User: The target is Phi PVL-like protein: MDEIVKHHLLKVNKLSQEVLEQVISESQTYGDAKENLNELKILAKSHFKTEHLTTIYDQALLDLEEKINATLIKK

The starting antibody Fv, numbered sequentially along each chain, is: VH: QVQLQESGAGLVKPSETLSLTCGVAGGPVFLGVKSWIRQPPGKGLEWIGEIFFLGVTNYNPSLKSRVTISVDTSKSQFSLKLSSVTAADTAVYYCARGGTKGEAENALLYWGQGTLVTVSS VL: DIQMTQSPSILSASVGDRVTITCRASQSISNFFAWYQQKPGKAPTLVIYDATNLLSGVPSRFSGTESGTEFTLTISSLQPDDFATYYCQQSFDPPSTFGQGTKLEIK

In silico complex, binder last:
Amino acid sequence: MDEIVKHHLLKVNKLSQEVLEQVISESQTYGDAKENLNELKILAKSHFKTEHLTTIYDQALLDLEEKINATLIKK
Amino acid sequence: QVQLQESGAGLVKPSETLSLTCGVAGGPVFLGVKSWIRQPPGKGLEWIGEIFFLGVTNYNPSLKSRVTISVDTSKSQFSLKLSSVTAADTAVYYCARGGTKGEAENALLYWGQGTLVTVSS
Amino acid sequence: DIQMTQSPSILSASVGDRVTITCRASQSISNFFAWYQQKPGKAPTLVIYDATNLLSGVPSRFSGTESGTEFTLTISSLQPDDFATYYCQQSFDPPSTFGQGTKLEIK
């Protein structure tokens, strides 16, 4: 893999991670975070008409789902 | 529900910077498209600009060299700065935000009560 | 920039009348269109969003239509509370723009 492509992928991943961290910090539950991310994605596509933000938010949704699936159930 | 409230100085001298803050209560500030609108006395509405999550902005081209809109999530606020003001910038200034969860997301559902800013010597 | 042209600028009517206000976009804007009501000294309030959707809590006598680039707001039986200035807005492409307004006055 070209080193320039690796750097671009790293930047995209960092931006997606920044989105996820910000949404989690402003949400009360992981369910709320998922709903809020979906809301941001819809607005990015419809209002700002950009697929670039949609891709970033889709990655954040995948990472959130992974975090939810890895969360231990407390009793 | 979501409530918006403008605050800031009501009198600004020519050539100085108009600065307003919109407080957001009853919901997170990072959601929705946040907008500033103004209305000169007796005239119509003029869209100043908007800000979206992580600082994505659009400004009215007629104002954009003088406009800065920003968000402070820790204070649950978003702000307007308009530099180099003249008498033509005298208006009632409104903050507004779009809806969420499928209701009025591309419109301005929530409005502050408005604040008059007068540009005068 | 997309221009929004409202007509009429002033509309005189009596309680009970059916009134229609028209707004025309200078290009296609899909349904990225809204109607607002504004009373003196107050902020605008949303009436219709997405061109035809009545906001929850707004009386059912209000309705919106869309045909190409022409949008209408209709009040089927005018009430005293409806005398106000009405603005249309497009949110399809920045800068978002408003019509110049229609003042609905008592005859």

Expert: All structures and binding outcomes here are predictions from modelled complexes, not measurements.

User: Does heavy F53R leave the predicted affinity intact?

Expert: No, predicted affinity drops sharply. Heavy F53, in CDR-H2, rests against target V19, Q22, V23, L40 and Y57, a largely hydrophobic patch of helix surface. The arginine mutant cannot be placed reliably on the target, plausibly because burying a charge there is costly. The starting design stays.

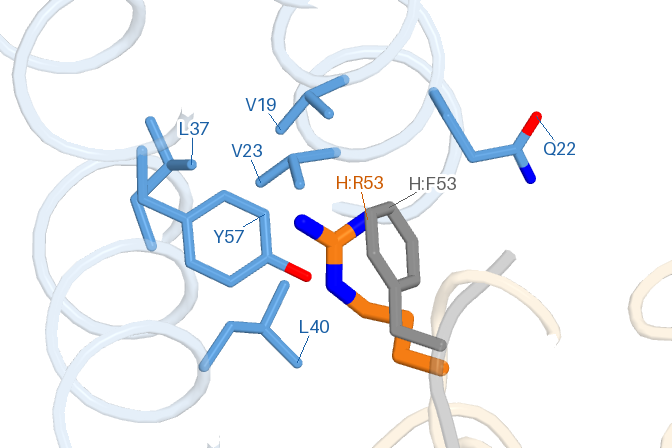
Heavy F53R laid onto the earlier pose, with the old side chain gray, the new one orange, and target V19, Q22, V23, L37, L40 and Y57 blue. Throughout, dashed lines are the polar contacts of just the one model drawn; the text follows the consensus of the predictions, so the two can differ.

User: Is the target expected to be bound less tightly after heavy F53G?

Expert: No, more tightly, by the prediction. Glycine gives up the ring's contacts and only grazes target Y57, but CDR-H1 settles differently. Heavy P28 now meets target E26, and heavy V29 makes a backbone hydrogen bond to it, while heavy F30 trades target E26, N36 and L40 for Q22. Removing the ring may give that neighbouring loop room to sit better. F53G is carried forward.

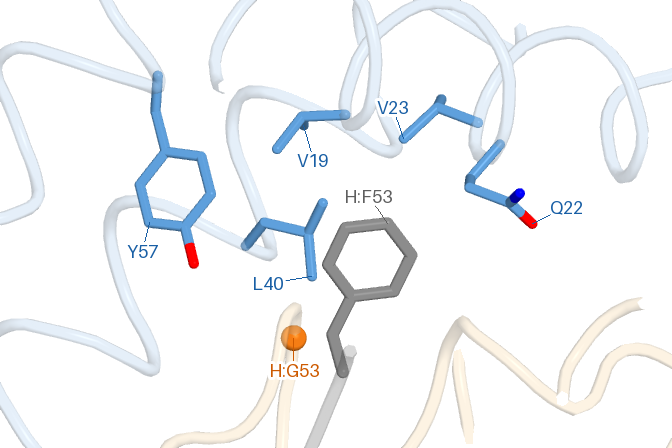
Heavy F53G beside target V19, Q22, V23, L40 and Y57.

User: Does adding heavy G102A weaken or strengthen the modelled association?

Expert: It weakens it greatly in the model. Heavy G102, in CDR-H3, makes a backbone hydrogen bond to target E39, and with alanine no dependable binding arrangement emerges. This close approach may leave no room for a methyl group, or may need a backbone shape that only glycine adopts easily. Glycine stays.

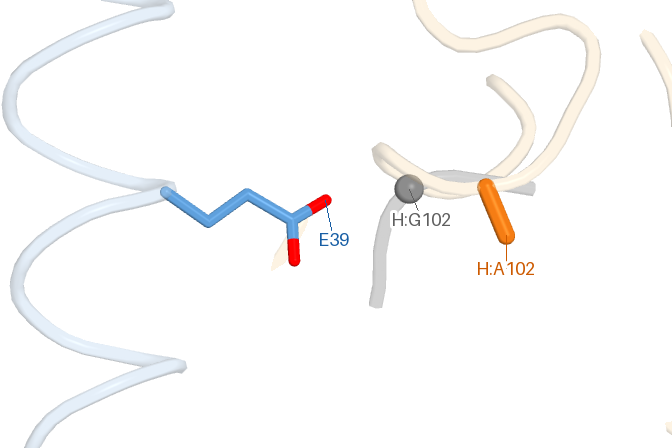
Heavy G102A beside target E39.

User: Does heavy L54Y favour or disfavour predicted binding?

Expert: It is predicted to disfavour it. Heavy L54, in CDR-H2, lies against target L15 and V19. The mutant docks differently, with tyrosine hydrogen bonding to the backbone of target N36 and touching E39 and L40. The larger, more polar ring seems a poor fit for the original aliphatic patch, so leucine is kept.

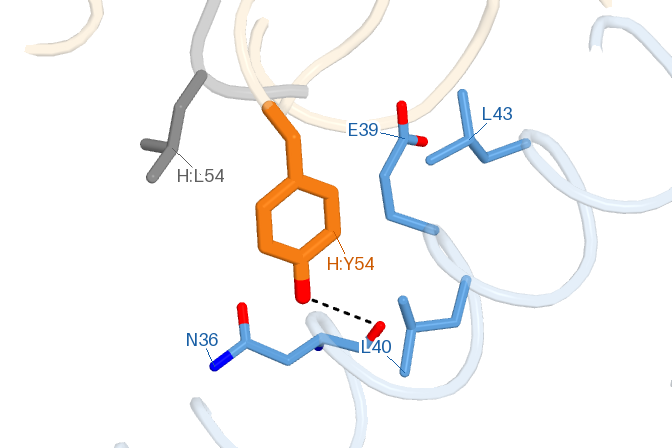
Heavy L54Y, with the old binder laid onto the new pose, near target N36, E39, L40 and L43.

User: Does light F32Y preserve the computed affinity?

Expert: Yes, computed affinity is about the same. Light F32, in CDR-L1, has no consistent target contact in the best design so far, whereas tyrosine leans on target S46. Heavy F52, L54 and E105 also pick up target L53, E18 and L43, respectively. These extra contacts bring no clear benefit, and the mutation is not kept.

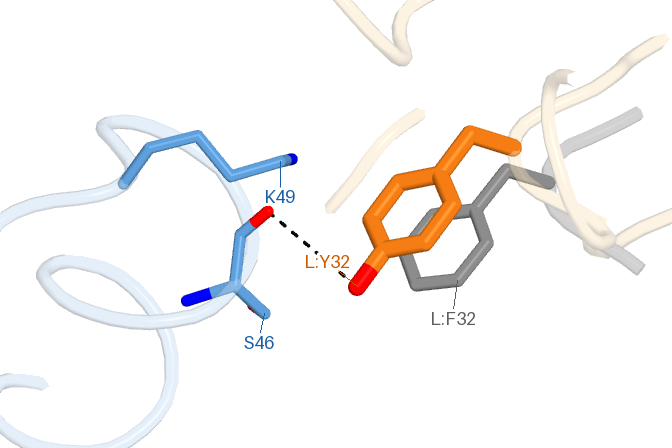
Light F32Y beside target S46 and K49.

User: Will the modelled hold on the target be looser after heavy F52Y?

Expert: Yes, it is predicted to be looser. Heavy F52, in CDR-H2, nestles among target L40, L43, A44 and F48. With tyrosine the binder takes another pose, and the ring meets target I42, L43, S46 and H47. The added hydroxyl probably finds no good partner in the original nonpolar site. Phenylalanine stays.

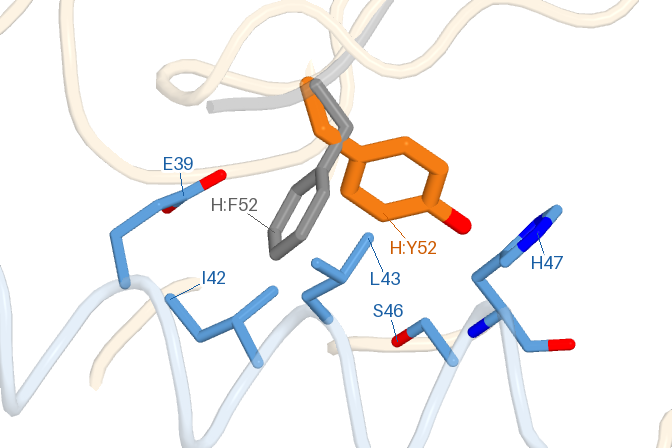
Heavy F52Y, with the old binder laid onto the new pose, near target E39, I42, L43, S46 and H47.

User: Does the heavy V56T mutant associate more weakly or more strongly in the prediction?

Expert: Its predicted association is far weaker. Heavy V56, in CDR-H2, touches target F48, and the mutant has no trustworthy docked position. Threonine is nearly the same size but swaps a methyl for a hydroxyl, which suggests that this aromatic neighbour needs a nonpolar partner. Valine is retained.

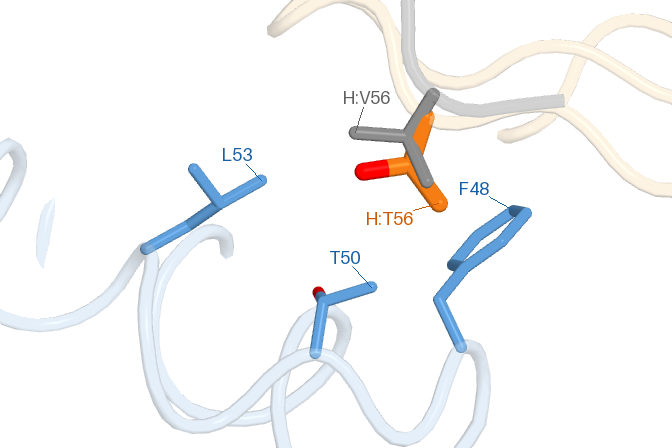
Heavy V56T laid onto the earlier pose, near target F48, T50 and L53.

User: Is heavy P28R expected to favour binding or disfavour it?

Expert: It is expected to disfavour it strongly. Heavy P28 sits against target E26. Arginine could in principle pair with that acid, yet the mutant yields no convincing complex. Proline's rigidity may help hold CDR-H1 in shape, and the design keeps it.

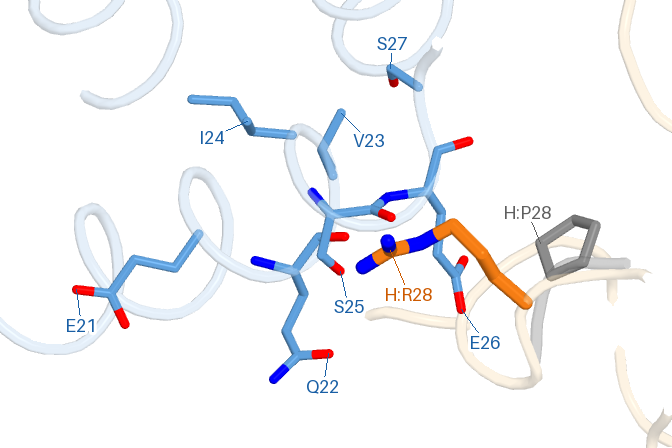
Heavy P28R laid onto the earlier pose, along target E21 to S27.

User: Does predicted affinity survive heavy G53N?

Expert: No, predicted affinity falls steeply. Heavy G53 only brushes target Y57, and with asparagine the binder's placement becomes uncertain. Size alone is an unlikely cause, since the starting design docks with phenylalanine here. The amide may lack suitable hydrogen bond partners, or may alter the loop. Glycine remains.

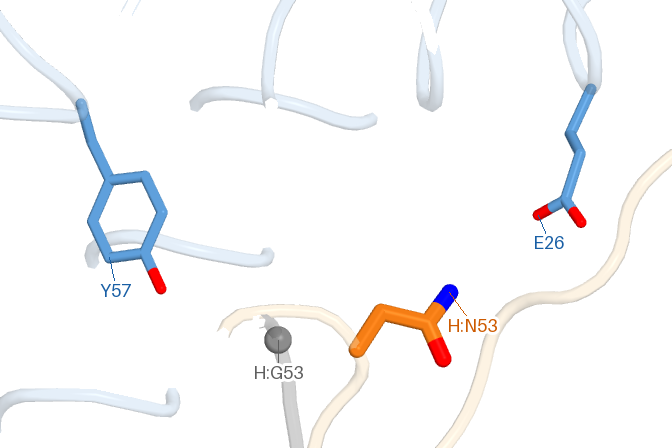
Heavy G53N laid onto the earlier pose, near target E26 and Y57.

User: Is the target predicted to be bound less tightly after heavy G102Y?

Expert: Yes, far less tightly in the model. Glycine's backbone hydrogen bond to target E39 is again at stake, and the mutant finds no reliable pose. With both a small and a large replacement faring badly, the likely requirement is glycine's flexibility or its lack of a side chain. The mutation is dropped.

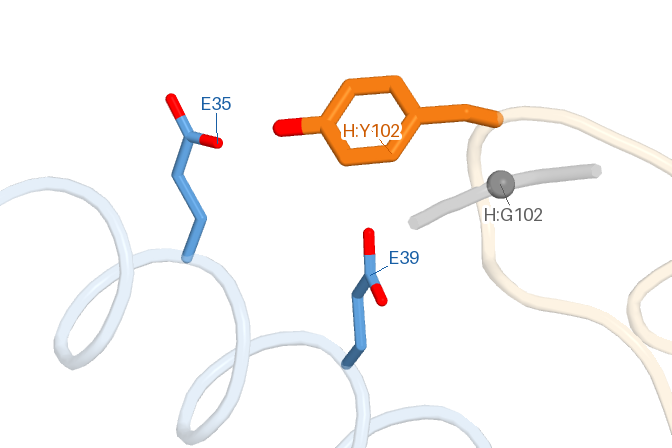
Heavy G102Y laid onto the earlier pose, near target E35 and E39.

User: Does heavy P28L weaken or strengthen the computed association?

Expert: The computed association weakens. Leucine still touches target E26, as proline does, but heavy L54 loses its contact with target L15. The setback is milder than with arginine, and both fit the idea that proline shapes the loop as well as touching the target. Proline stays.

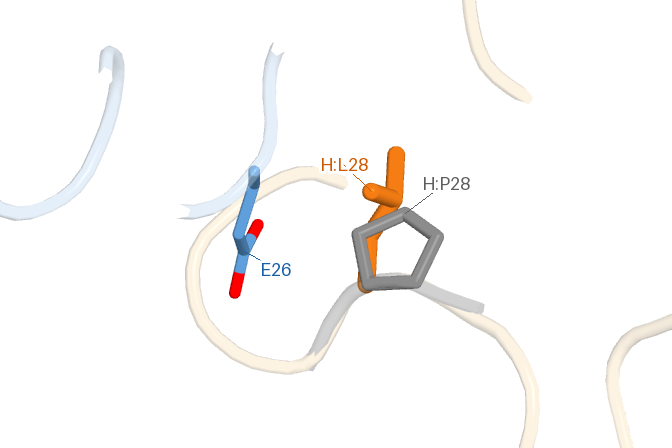
Heavy P28L beside target E26.

User: Does light S96R favour or disfavour binding in the model?

Expert: It favours modelled binding. Light S96, in CDR-L3, makes no lasting contact, while arginine reaches target H47, lies against it and hydrogen bonds to both its side chain and its backbone. Elsewhere, light D93 gains a salt bridge with target K49, heavy K101 a hydrogen bond to target N36, and heavy L54 a contact with target E18. Arginine's length and several hydrogen bond donors probably bridge a gap that serine cannot. S96R joins heavy F53G in the best design so far.

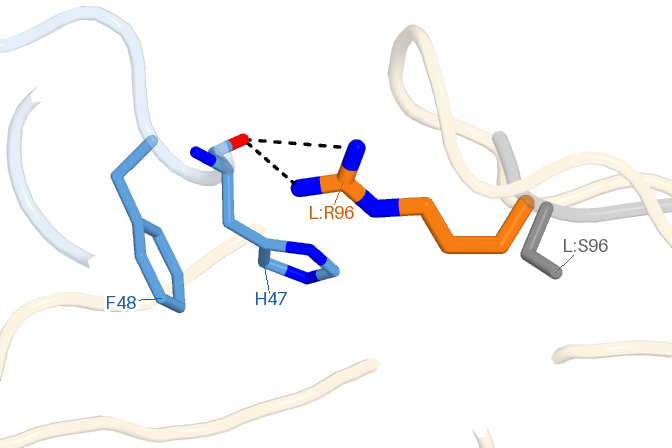
Light S96R beside target H47 and F48.

User: Does heavy G53S leave that design's predicted affinity intact?

Expert: No, it causes a large predicted drop. Heavy G53 hardly reaches target Y57, yet the serine mutant cannot be docked with any certainty. The contacts do not explain so large an effect from so small a side chain. Glycine is kept.

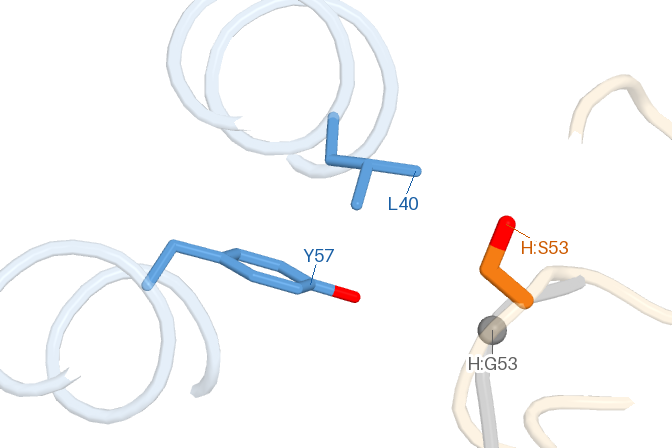
Heavy G53S laid onto the earlier pose, near target L40 and Y57.

User: Will the target be held less tightly in the model after light D93Y?

Expert: No, about equally tightly, as modelled. Light D93, in CDR-L3, forms a salt bridge with K49 in a target loop, and tyrosine rests against that lysine instead. Heavy V33 gains contact with target H47, and heavy F52 with target Y57. The new packing may offset the lost charge pair. With no clear gain, aspartate stays.

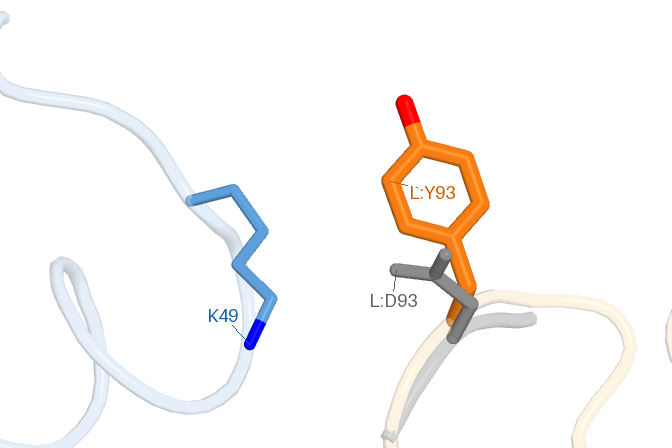
Light D93Y beside target K49.

User: Does heavy E105I weaken or strengthen the predicted association?

Expert: It is predicted to strengthen it. Heavy E105, in CDR-H3, puts a negative charge near target E39, another acid. Isoleucine instead fits against target E39 and L43, and heavy F52 gains contact with target Y57. Relief of repulsion and added nonpolar packing probably both help, though this mutant cannot separate them. E105I is carried forward.

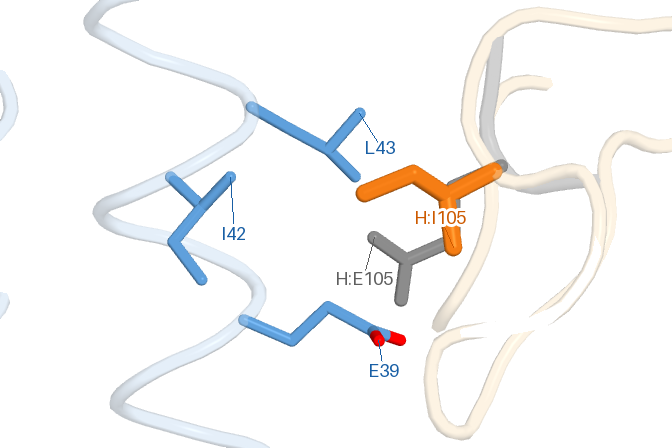
Heavy E105I beside target E39, I42 and L43.

User: With heavy I105 in place, does heavy G53S favour or disfavour predicted binding?

Expert: Neither, it seems from the prediction. Where glycine only skims target Y57, serine now touches it and hydrogen bonds to it. Heavy L54 gains target I56 and Y57 but loses E18, and heavy F52 loses target L53 and Y57, so gains and losses may cancel. The same mutation fares far worse alongside heavy E105, which suggests that its cost depends on the rest of the interface. Glycine stays.

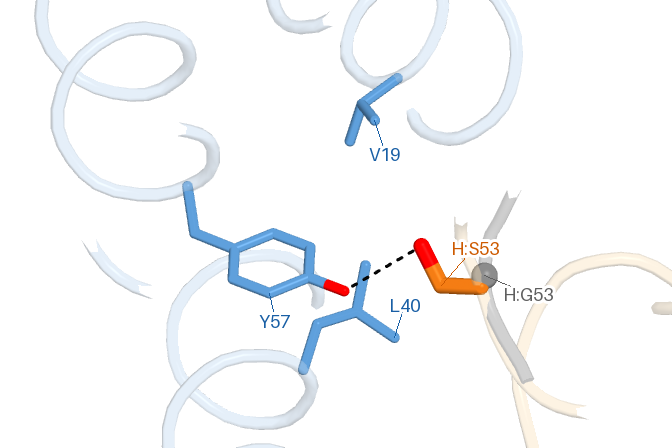
Heavy G53S beside target V19, L40 and Y57.

User: Which design is best overall?

Expert: The one combining heavy F53G, heavy E105I and light S96R, which is predicted to bind far better than the start.

Its sequence is: VH: QVQLQESGAGLVKPSETLSLTCGVAGGPVFLGVKSWIRQPPGKGLEWIGEIFGLGVTNYNPSLKSRVTISVDTSKSQFSLKLSSVTAADTAVYYCARGGTKGEAINALLYWGQGTLVTVSS VL: DIQMTQSPSILSASVGDRVTITCRASQSISNFFAWYQQKPGKAPTLVIYDATNLLSGVPSRFSGTESGTEFTLTISSLQPDDFATYYCQQSFDPPRTFGQGTKLEIK

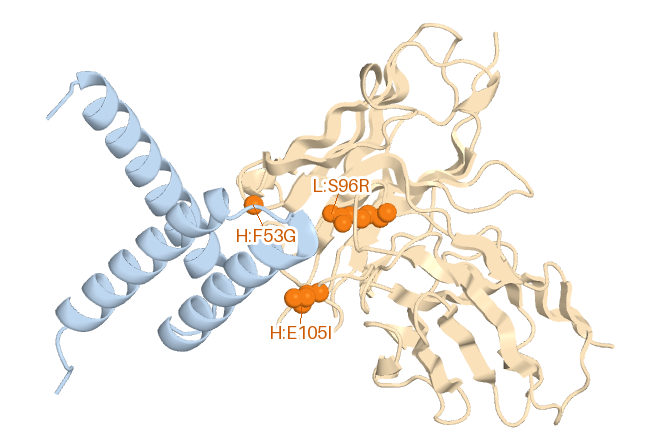
The whole final complex, with the target pale blue, the binder pale orange, and side chains that differ from the start as orange spheres.

User: What does this target want from a binder?

Expert: The predictions favour a nonpolar CDR-H2 against the target's helices: heavy F52 among target L40, L43, A44, F48, L53 and Y57, heavy L54 on target L15 and V19, and heavy V56 on target F48 and L53. Heavy position 53 does best small, with glycine the safer choice and serine matching it only alongside heavy I105.

Around that core, they favour loops that bring their backbones to the target's acids. Heavy V29, F30 and L31 make backbone hydrogen bonds to target E26, with proline preferred at heavy 28, and heavy K101 and G102 do the same with target E39. Nearby, heavy 105 does better as a nonpolar isoleucine. On the light chain, arginine at 96 supplies the reach and donors for target H47, while light 32 and 93 each accept tyrosine with little change.

The predictions argue against hydroxyl-bearing replacements at heavy 52, 54 and 56, phenylalanine, arginine or asparagine at heavy 53, replacing heavy P28 or G102, and placing an acid next to target E39.